Student: Which surface does this antibody Fv cover on UPF0213 protein SH2523 from Staphylococcus haemolyticus?

The target: MAKHYVYIVKCKDNSLYTGYTTNVEARIATHNAGKGAKYTKTRRPVVLVYQEMFSSKSEAMRREYEIKTFSRQQKLKMIEER

The starting design: VH: QVQLQQWGAGLLKPSETLSLTCAVYGGSFDDARWSWIRQPPGKGLEWIGEIQADGSANYNPSLKSRVTMSVDTSKNQFSLKVSSVTAADTAVYFCARKEERDDRMDVWGKGTTVTVSS VL: QSVLTQPPSASGTPGQRVSISCSGSSSNFGRGRVWWYQQLPGTAPKLLIFNNKKRPSGVPDRFSGSKSGTSASLAISGLRSEDEADYYCAAWDLKLFAFVFGTGTKVTVL

The predicted pose of the binder on its target:
């Protein structure tokens, strides 16, 4: 069955980037190849620091948006508690 | 510098399907979410939905039953279809690039006027 | 009901400060962020403010934004004739899971 992921990568400058994908490994490789988001292209390499799996695309995308409203400290706490 | 060019049929009869296409130039198709927004004459803006390069879409609930978006990554294009149109669908339709990190719609197409005859 | 409410109009003379309010709800403003768009007649909207108060490159600092609770405001200081336009706030609504625009404010320069 299709799986849906929300993930956070830590960039070279220690900034955090939140995204959605159906394949985390492939998406991280795309980022590190410089073919991902504009933000991560200039901040490579990126390292996966958080992922959360959903069986529903809509729930994953809603979670992604929610996480994007979090402060850096809130994201760091979430990563640490995983 | 990302630029958007949009096109599609501008005059429709009731019950027809609206079909618009937006081409993306000067940037990566994977680095954003691609949106459609409409504006009926003399009225405000209404977000229709957004789509990612992998085909994942999210639609405004008020329109979801009639809306389909698609992508053609080989051409860097994304498209909007609205089925069963009525006069209420008469509007200027814009495509826009939504920056993935902070969800700002920072690049807009020039708009396509769609008129549904009564 | 996911409507961001704005006054329908605002006006001022050149050099004045004009403020536009935007009222939301907990589902869009409680944890969300506010965007502002300017729309000159006959044109596509242009982003003025993102993340409540940040200006993209090329937007003059006489445009400023703020947000407190379920209310947001756009201020235009040093009003100029070219500022005559429609202005829309926007936010993501987590309950609807939809991007929503405000009702729009027409600014007239007298």
């Amino acid at each position: 069955m299709a799986k849906h992921y929300v993930y956070i990568v830590k960039c070279k400058d220690n900034s955090l980037y939140t995204g959605y994908t159906t394949n985390v490994e492939a998406r991280i490789a795309t980022h590190n190849a410089g073919k991902g988001a504009k933000y991560t292209k200039t901040r490579r390499p990126v390292v996966l620091v958080y992922q959360e799996m959903f069986s529903s695309k809509s729930e994953a995308m809603r979670r992604e948006y929610e996480i994007k409203t979090f402060s850096r400290q809130q994201k760091l706490k979430m990563i640490e508690e995983r | 510098q990302v630029q958007l060019q949009q096109w599609g049929a501008g005059l429709l009869k009731p019950s027809e399907t609206l079909s618009l296409t937006c081409a993306v130039y000067g940037g990566s198709f994977d680095d954003a979410r691609w949106s459609w927004i409409r504006q009926p004459p003399g009225k405000g803006l209404e977000w229709i939905g957004e789509i990612q390069a992998d085909g994942s879409a999210n639609y405004n609930p008020s329109l979801k039953s009639r809306v389909t978006m698609s992508v053609d990554t080989s051409k860097n294009q994304f498209s909007l279809k609205v089925s069963s149109v009525t006069a209420a669908d008469t509007a200027v339709y814009f495509c826009a690039r939504k920056e993935e990190r902070d969800d700002r719609m920072d690049v807009w197409g020039k708009g396509t006027t769609v008129t549904v005859s009564s | 009901q996911s409507v961001l409410t704005q006054p329908p109009s605002a006006s001022g003379t050149p050099g004045q400060r004009v403020s536009i309010s935007c009222s939301g709800s907990s589902s869009n403003f409680g944890r969300g962020r506010v965007w502002w768009y300017q729309q000159l007649p006959g044109t596509a909207p242009k982003l003025l403010i993102f993340n409540n108060k940040k200006r993209p490159s090329g937007v003059p600092d006489r445009f400023s934004g703020s947000k407190s609770g379920t209310s947001a405001s756009l201020a235009i200081s040093g009003l100029r004739s070219e500022d005559e336009a429609d202005y829309y706030c926007a936010a993501w609504d987590l309950k609807l899971f939809a991007f929503v625009f405000g009702t729009g404010t027409k600014v007239t320069v007298l």

Tutor: It covers helices, a strand and nearby loops, where tyrosines lie among charged side chains. The structures and the effects of all swaps come from computational predictions, not measurements. Numbering runs sequentially along each chain; binder residues carry VH or VL, and unprefixed residues are the target's.

Student: Evaluate the effect of VH E100S with VL W92I on affinity.

Tutor: Predicted affinity increases, making this the working design. In CDR-H3, serine keeps the hydrogen bond to Y17 and the backbone bond to K68, and adds packing against Y17. In CDR-L3, isoleucine meets Y65 as tryptophan did, suggesting that a large ring is unnecessary there.

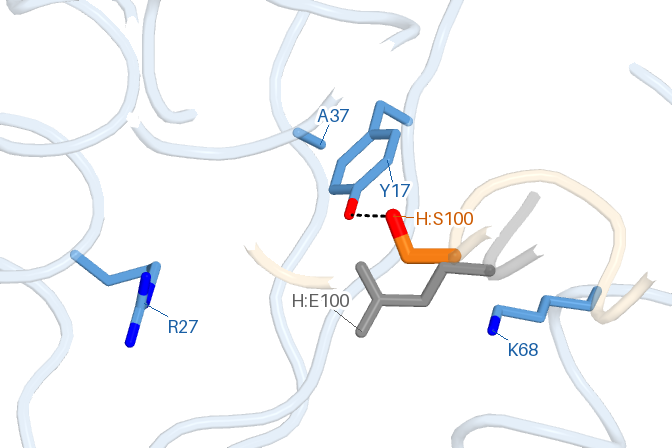
VH E100S near Y17, R27 and K68, with the old side chain gray, the new one orange and target residues blue. Each close-up shows one of several predicted models, with close polar atoms joined by dashes; only those that persist from model to model count as bonds in the text.

Student: What's the effect of VH E99D and S100E with VL I92V and F97V?

Tutor: Positive, by prediction, and all four carry forward. The restored VH E100 forms a salt bridge with R27, while VH D99 only grazes K38. VL V92 still meets Y65, and VL V97 adds S58 and Y65 to phenylalanine's contacts with M61 and R62. Smaller side chains may seat the loop better against this helix.

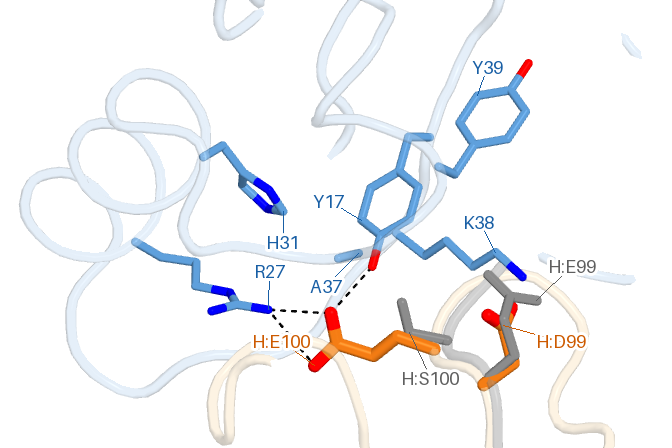
VH S100E and E99D near Y17, R27, K38 and Y39.

Student: Say we engineer in VH Q52L and VL V92L. Gain, loss, or no real change?

Tutor: A slight predicted gain, and both stay. In CDR-H2, leucine rests against Y20 as glutamine did, perhaps suiting the ring better because it is nonpolar. VL L92 keeps the Y65 contact.

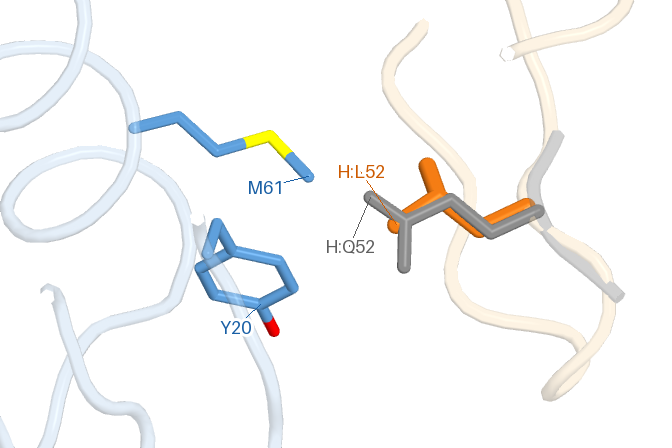
VH Q52L beside Y20 and M61.

Student: Indicate whether VH S56T with VL R33H raises, lowers, or preserves binding.

Tutor: The pair preserves predicted binding, so the working design stands. Both original residues only brush the target. Threonine now lies against Y20 and K57, and histidine makes a backbone hydrogen bond with Y65, but these extra contacts bring no evident benefit.

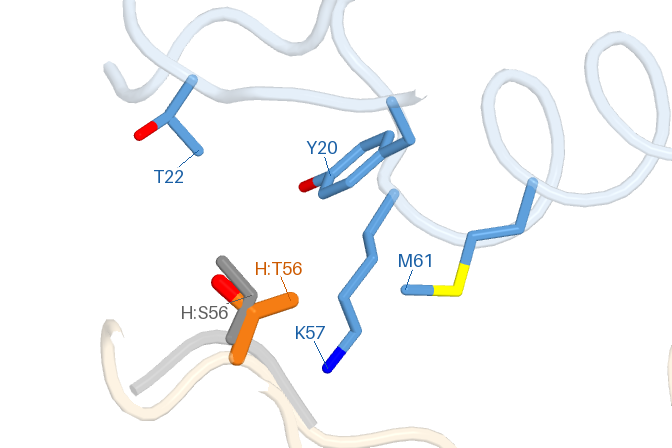
VH S56T among Y20, T22, K57 and M61.

Student: Briefly: VL R31L plus V97F, and binding?

Tutor: They greatly impair modelled binding and are dropped. VL L31 gives up only a glancing contact with T69. Phenylalanine loses valine's packing against Y65, and hydrogen bonds from VH R33 and VH E50 to that tyrosine disappear, so its bulk may disturb the fit.

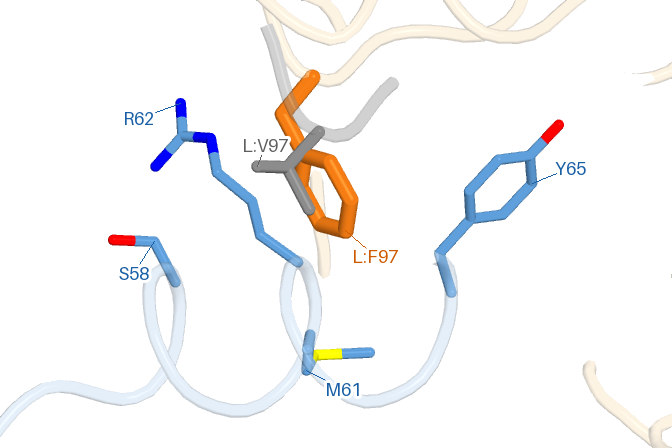
VL V97F beside S58, M61, R62 and Y65.

Student: Does combining VH D54S and R97S with VL L94D and K95E improve binding, or is it a liability?

Tutor: It's a large predicted liability, and is discarded. VH S54 bonds to E64 and VH S97 loses a faint contact with K38, but the whole pose shifts. Both VL positions lose their backbone bonds to R62, and leucine's packing against Y65 goes too. Two carboxylates may suit this loop poorly, though no swap is tested alone.

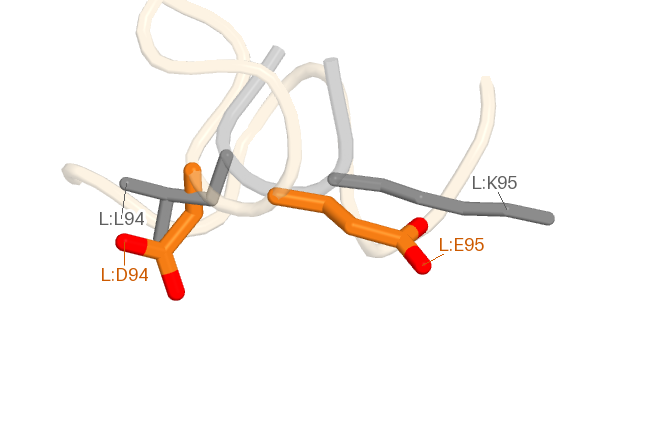
VL L94D and K95E, with the old binder laid onto the new pose and no target residue near enough to draw.

Student: How do VH S28D and VL V97F affect affinity?

Tutor: Computed affinity decreases sharply, so neither stays. In CDR-H1, aspartate trades serine's bond to the K35 backbone for a salt bridge with K41. Phenylalanine keeps valine's partners, but VH N58 leaves M61 and VL L94 leaves Y65, again suggesting crowding.

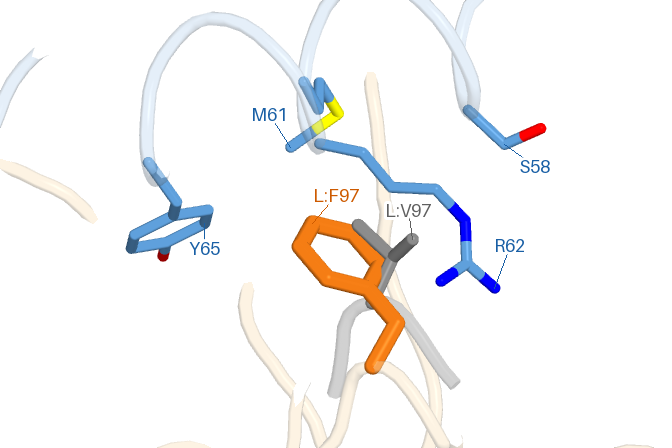
VL V97F with M61, R62 and Y65.

Student: What's the effect of VH D31N and E100W?

Tutor: Negative, strongly so in the prediction, and both are set aside. The original acids pair with K41 and R27, which neither replacement can do through charge. The variant has no reliable modelled placement, so its contacts are unknown.

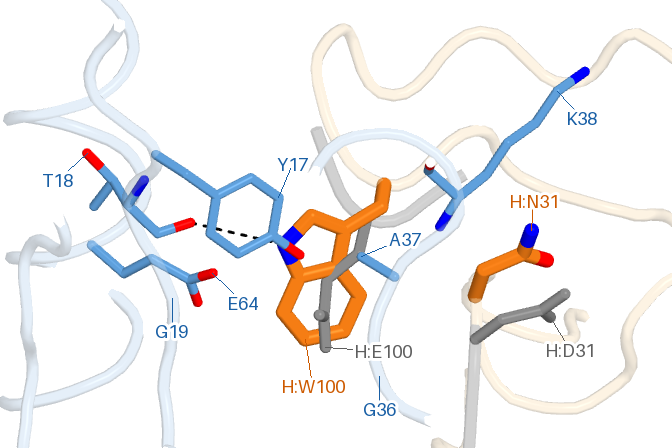
VH E100W and D31N with Y17, A37, K38 and E64.

Student: Suppose we introduce VH S28A, D31E and R33Y with VL L92V. Gain, loss, or no real change?

Tutor: No real change is predicted, and the working design stands. Alanine loses the K35 bond, and glutamate the K41 salt bridge. Tyrosine replaces arginine's salt bridge to E64 with a hydrogen bond, but removes a positive charge near K68, which may compensate. Valine still meets Y65.

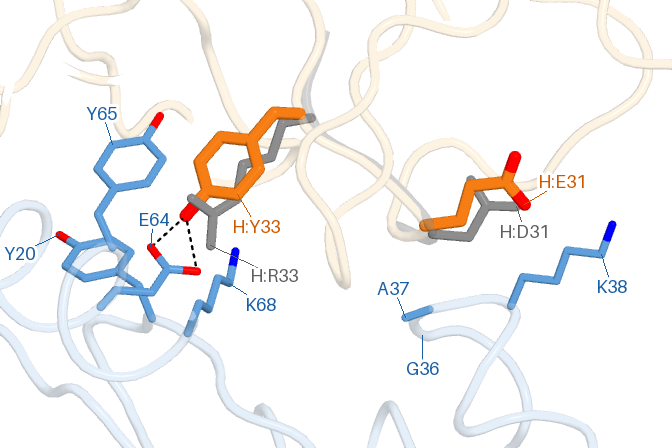
VH R33Y and D31E near A37, K38, E64, Y65 and K68.

Student: Do VH R101V and VL L92I raise, lower, or preserve binding?

Tutor: They are expected to preserve it, and aren't adopted. Valine loses arginine's hydrogen bond to Y39 but nestles against Y17 and Y39, so nonpolar contact may suffice here. Isoleucine maintains the Y65 contact.

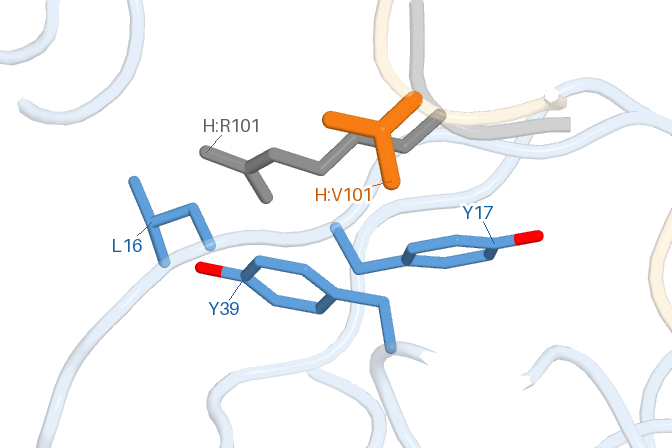
VH R101V beside L16, Y17 and Y39.

Student: Briefly: VH D99E and R101I with VL F29I and K53N?

Tutor: They slightly impair predicted binding and are left behind. Glutamate reaches K38, and VH I101 trades the Y39 hydrogen bond for packing against Y17 as well as Y39. Neither VL position has a steady target contact before or after. Elsewhere, Y65 loses contacts with VH R33, VH K98 and VH D103, which may contribute.

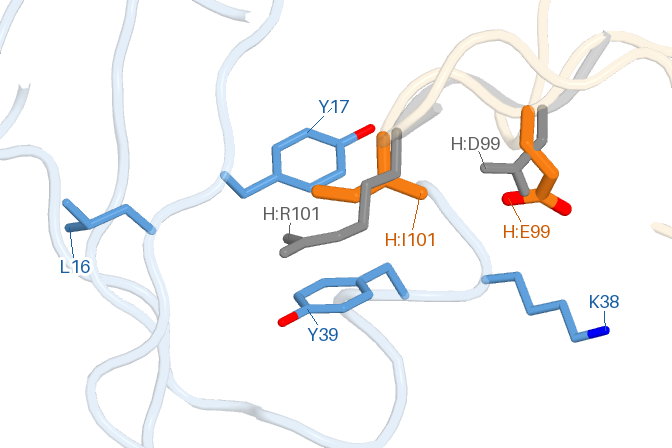
VH R101I and D99E near Y17, K38 and Y39.

Student: Is VH S28W with D31L an improvement or a liability?

Tutor: A liability in the prediction, so neither is kept. Tryptophan only skims K35 and K41, losing serine's hydrogen bond. Leucine touches R27, G36 and A37 but gives up the K41 salt bridge. Hydrophobic bulk may be a poor match for this basic patch.

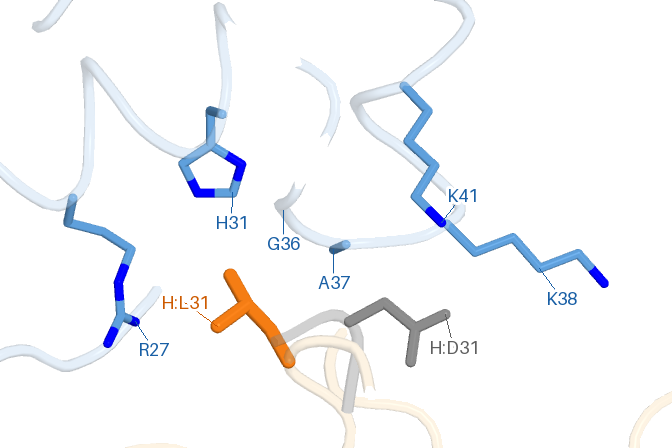
VH D31L among R27, G36, A37 and K41.

Student: Evaluate VH R101P with VL V97F for affinity.

Tutor: Predicted affinity decreases greatly, and the working design stands. Proline touches Y17 and Y39 without arginine's hydrogen bond, and neighboring VH E100 loses its salt bridge to R27. Phenylalanine keeps R62 but loses M61 and Y65. Proline may distort its loop, but VL V97F recurs in large losses with different partners, making it the likelier cause.

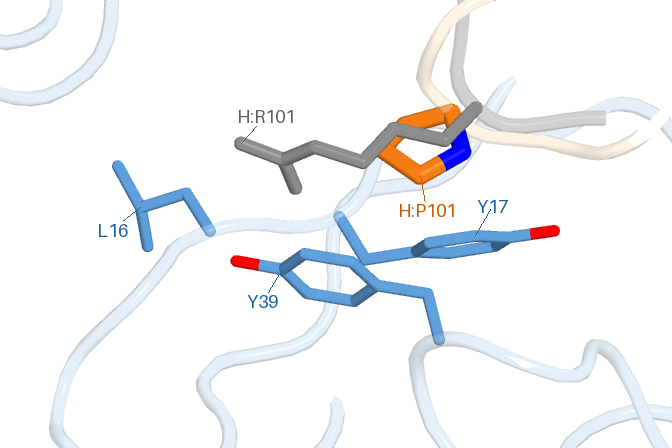
VH R101P beside L16, Y17 and Y39.

Student: And VH D30S with VL L92V?

Tutor: Positive, though only slightly in the prediction, and this becomes the working design. Serine keeps the backbone bond to R27 and adds a hydrogen bond to the K35 backbone, while valine retains Y65. The added bond is a plausible reason, although the two swaps aren't separated.

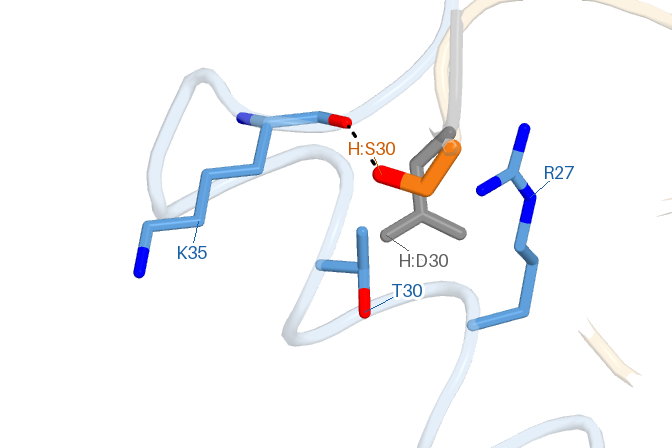
VH D30S near R27, T30 and K35.

Student: Say we put in VH L52M and VL R33H. Gain, loss, or no real change?

Tutor: A predicted loss, so both are dropped. Methionine lies against Y20 as leucine does, but histidine loses most of arginine's contact with K68. Hydrogen bonds to K35, R27 and Y65 also vanish elsewhere, suggesting a wider loosening.

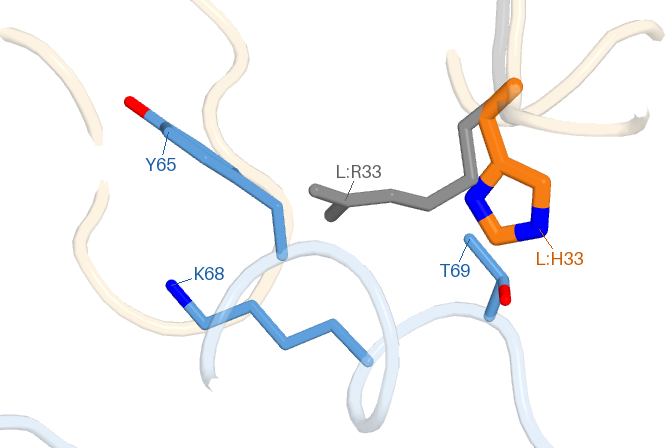
VL R33H near Y65, K68 and T69.

Student: Indicate whether VH S30N with VL R31K raises, lowers, or preserves binding.

Tutor: It preserves modelled binding and isn't adopted. Asparagine keeps the R27 bond but loses K35, and lysine gives up arginine's contacts with F70 and Q74. The contacts don't explain why this costs so little.

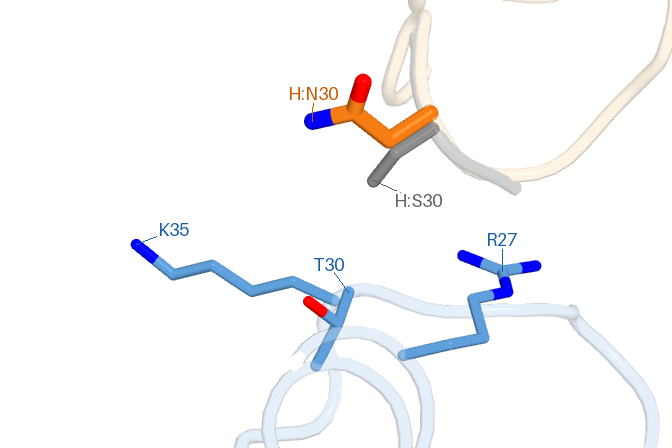
VH S30N near R27, T30 and K35.

Student: Which design comes out best overall?

Tutor: The one carrying VH D30S, Q52L and E99D with VL W92V and F97V. It is predicted to bind far better than the start, with a confidently modelled interface.

Its sequence: VH: QVQLQQWGAGLLKPSETLSLTCAVYGGSFSDARWSWIRQPPGKGLEWIGEILADGSANYNPSLKSRVTMSVDTSKNQFSLKVSSVTAADTAVYFCARKDERDDRMDVWGKGTTVTVSS VL: QSVLTQPPSASGTPGQRVSISCSGSSSNFGRGRVWWYQQLPGTAPKLLIFNNKKRPSGVPDRFSGSKSGTSASLAISGLRSEDEADYYCAAVDLKLVAFVFGTGTKVTVL

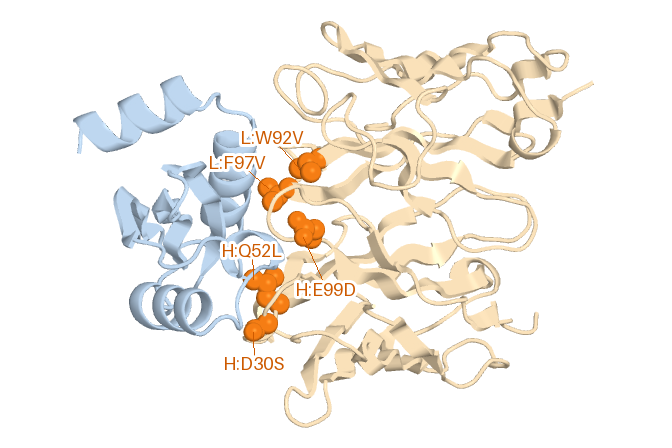
The whole final complex, with the target pale blue, the binder pale orange and side chains that differ from the start as orange spheres.

Student: What does this target want from a binder?

Tutor: The predictions favor compact aliphatic side chains against the helix bearing M61, R62 and Y65: valine at VL 97, and valine, isoleucine or leucine at VL 92. VL L94 and VL K95 hold R62 through backbone bonds, while VH L52 covers Y20.

Around that packing, they favor polar partners: VH E100 for Y17 and R27, VH D103 for K68, VH D31 for K41, and serines at VH 28 and 30 for the K35 backbone. Some of these are replaceable, and VH 101 appears to accept arginine or valine against Y39.

They disfavor phenylalanine at VL 97 most consistently. Variants with acids at VL 94 and 95, tryptophan at VH 100, or bulky hydrophobic residues at VH 28 and 31 also fare poorly, though each of these lessons rests on swaps made in combination.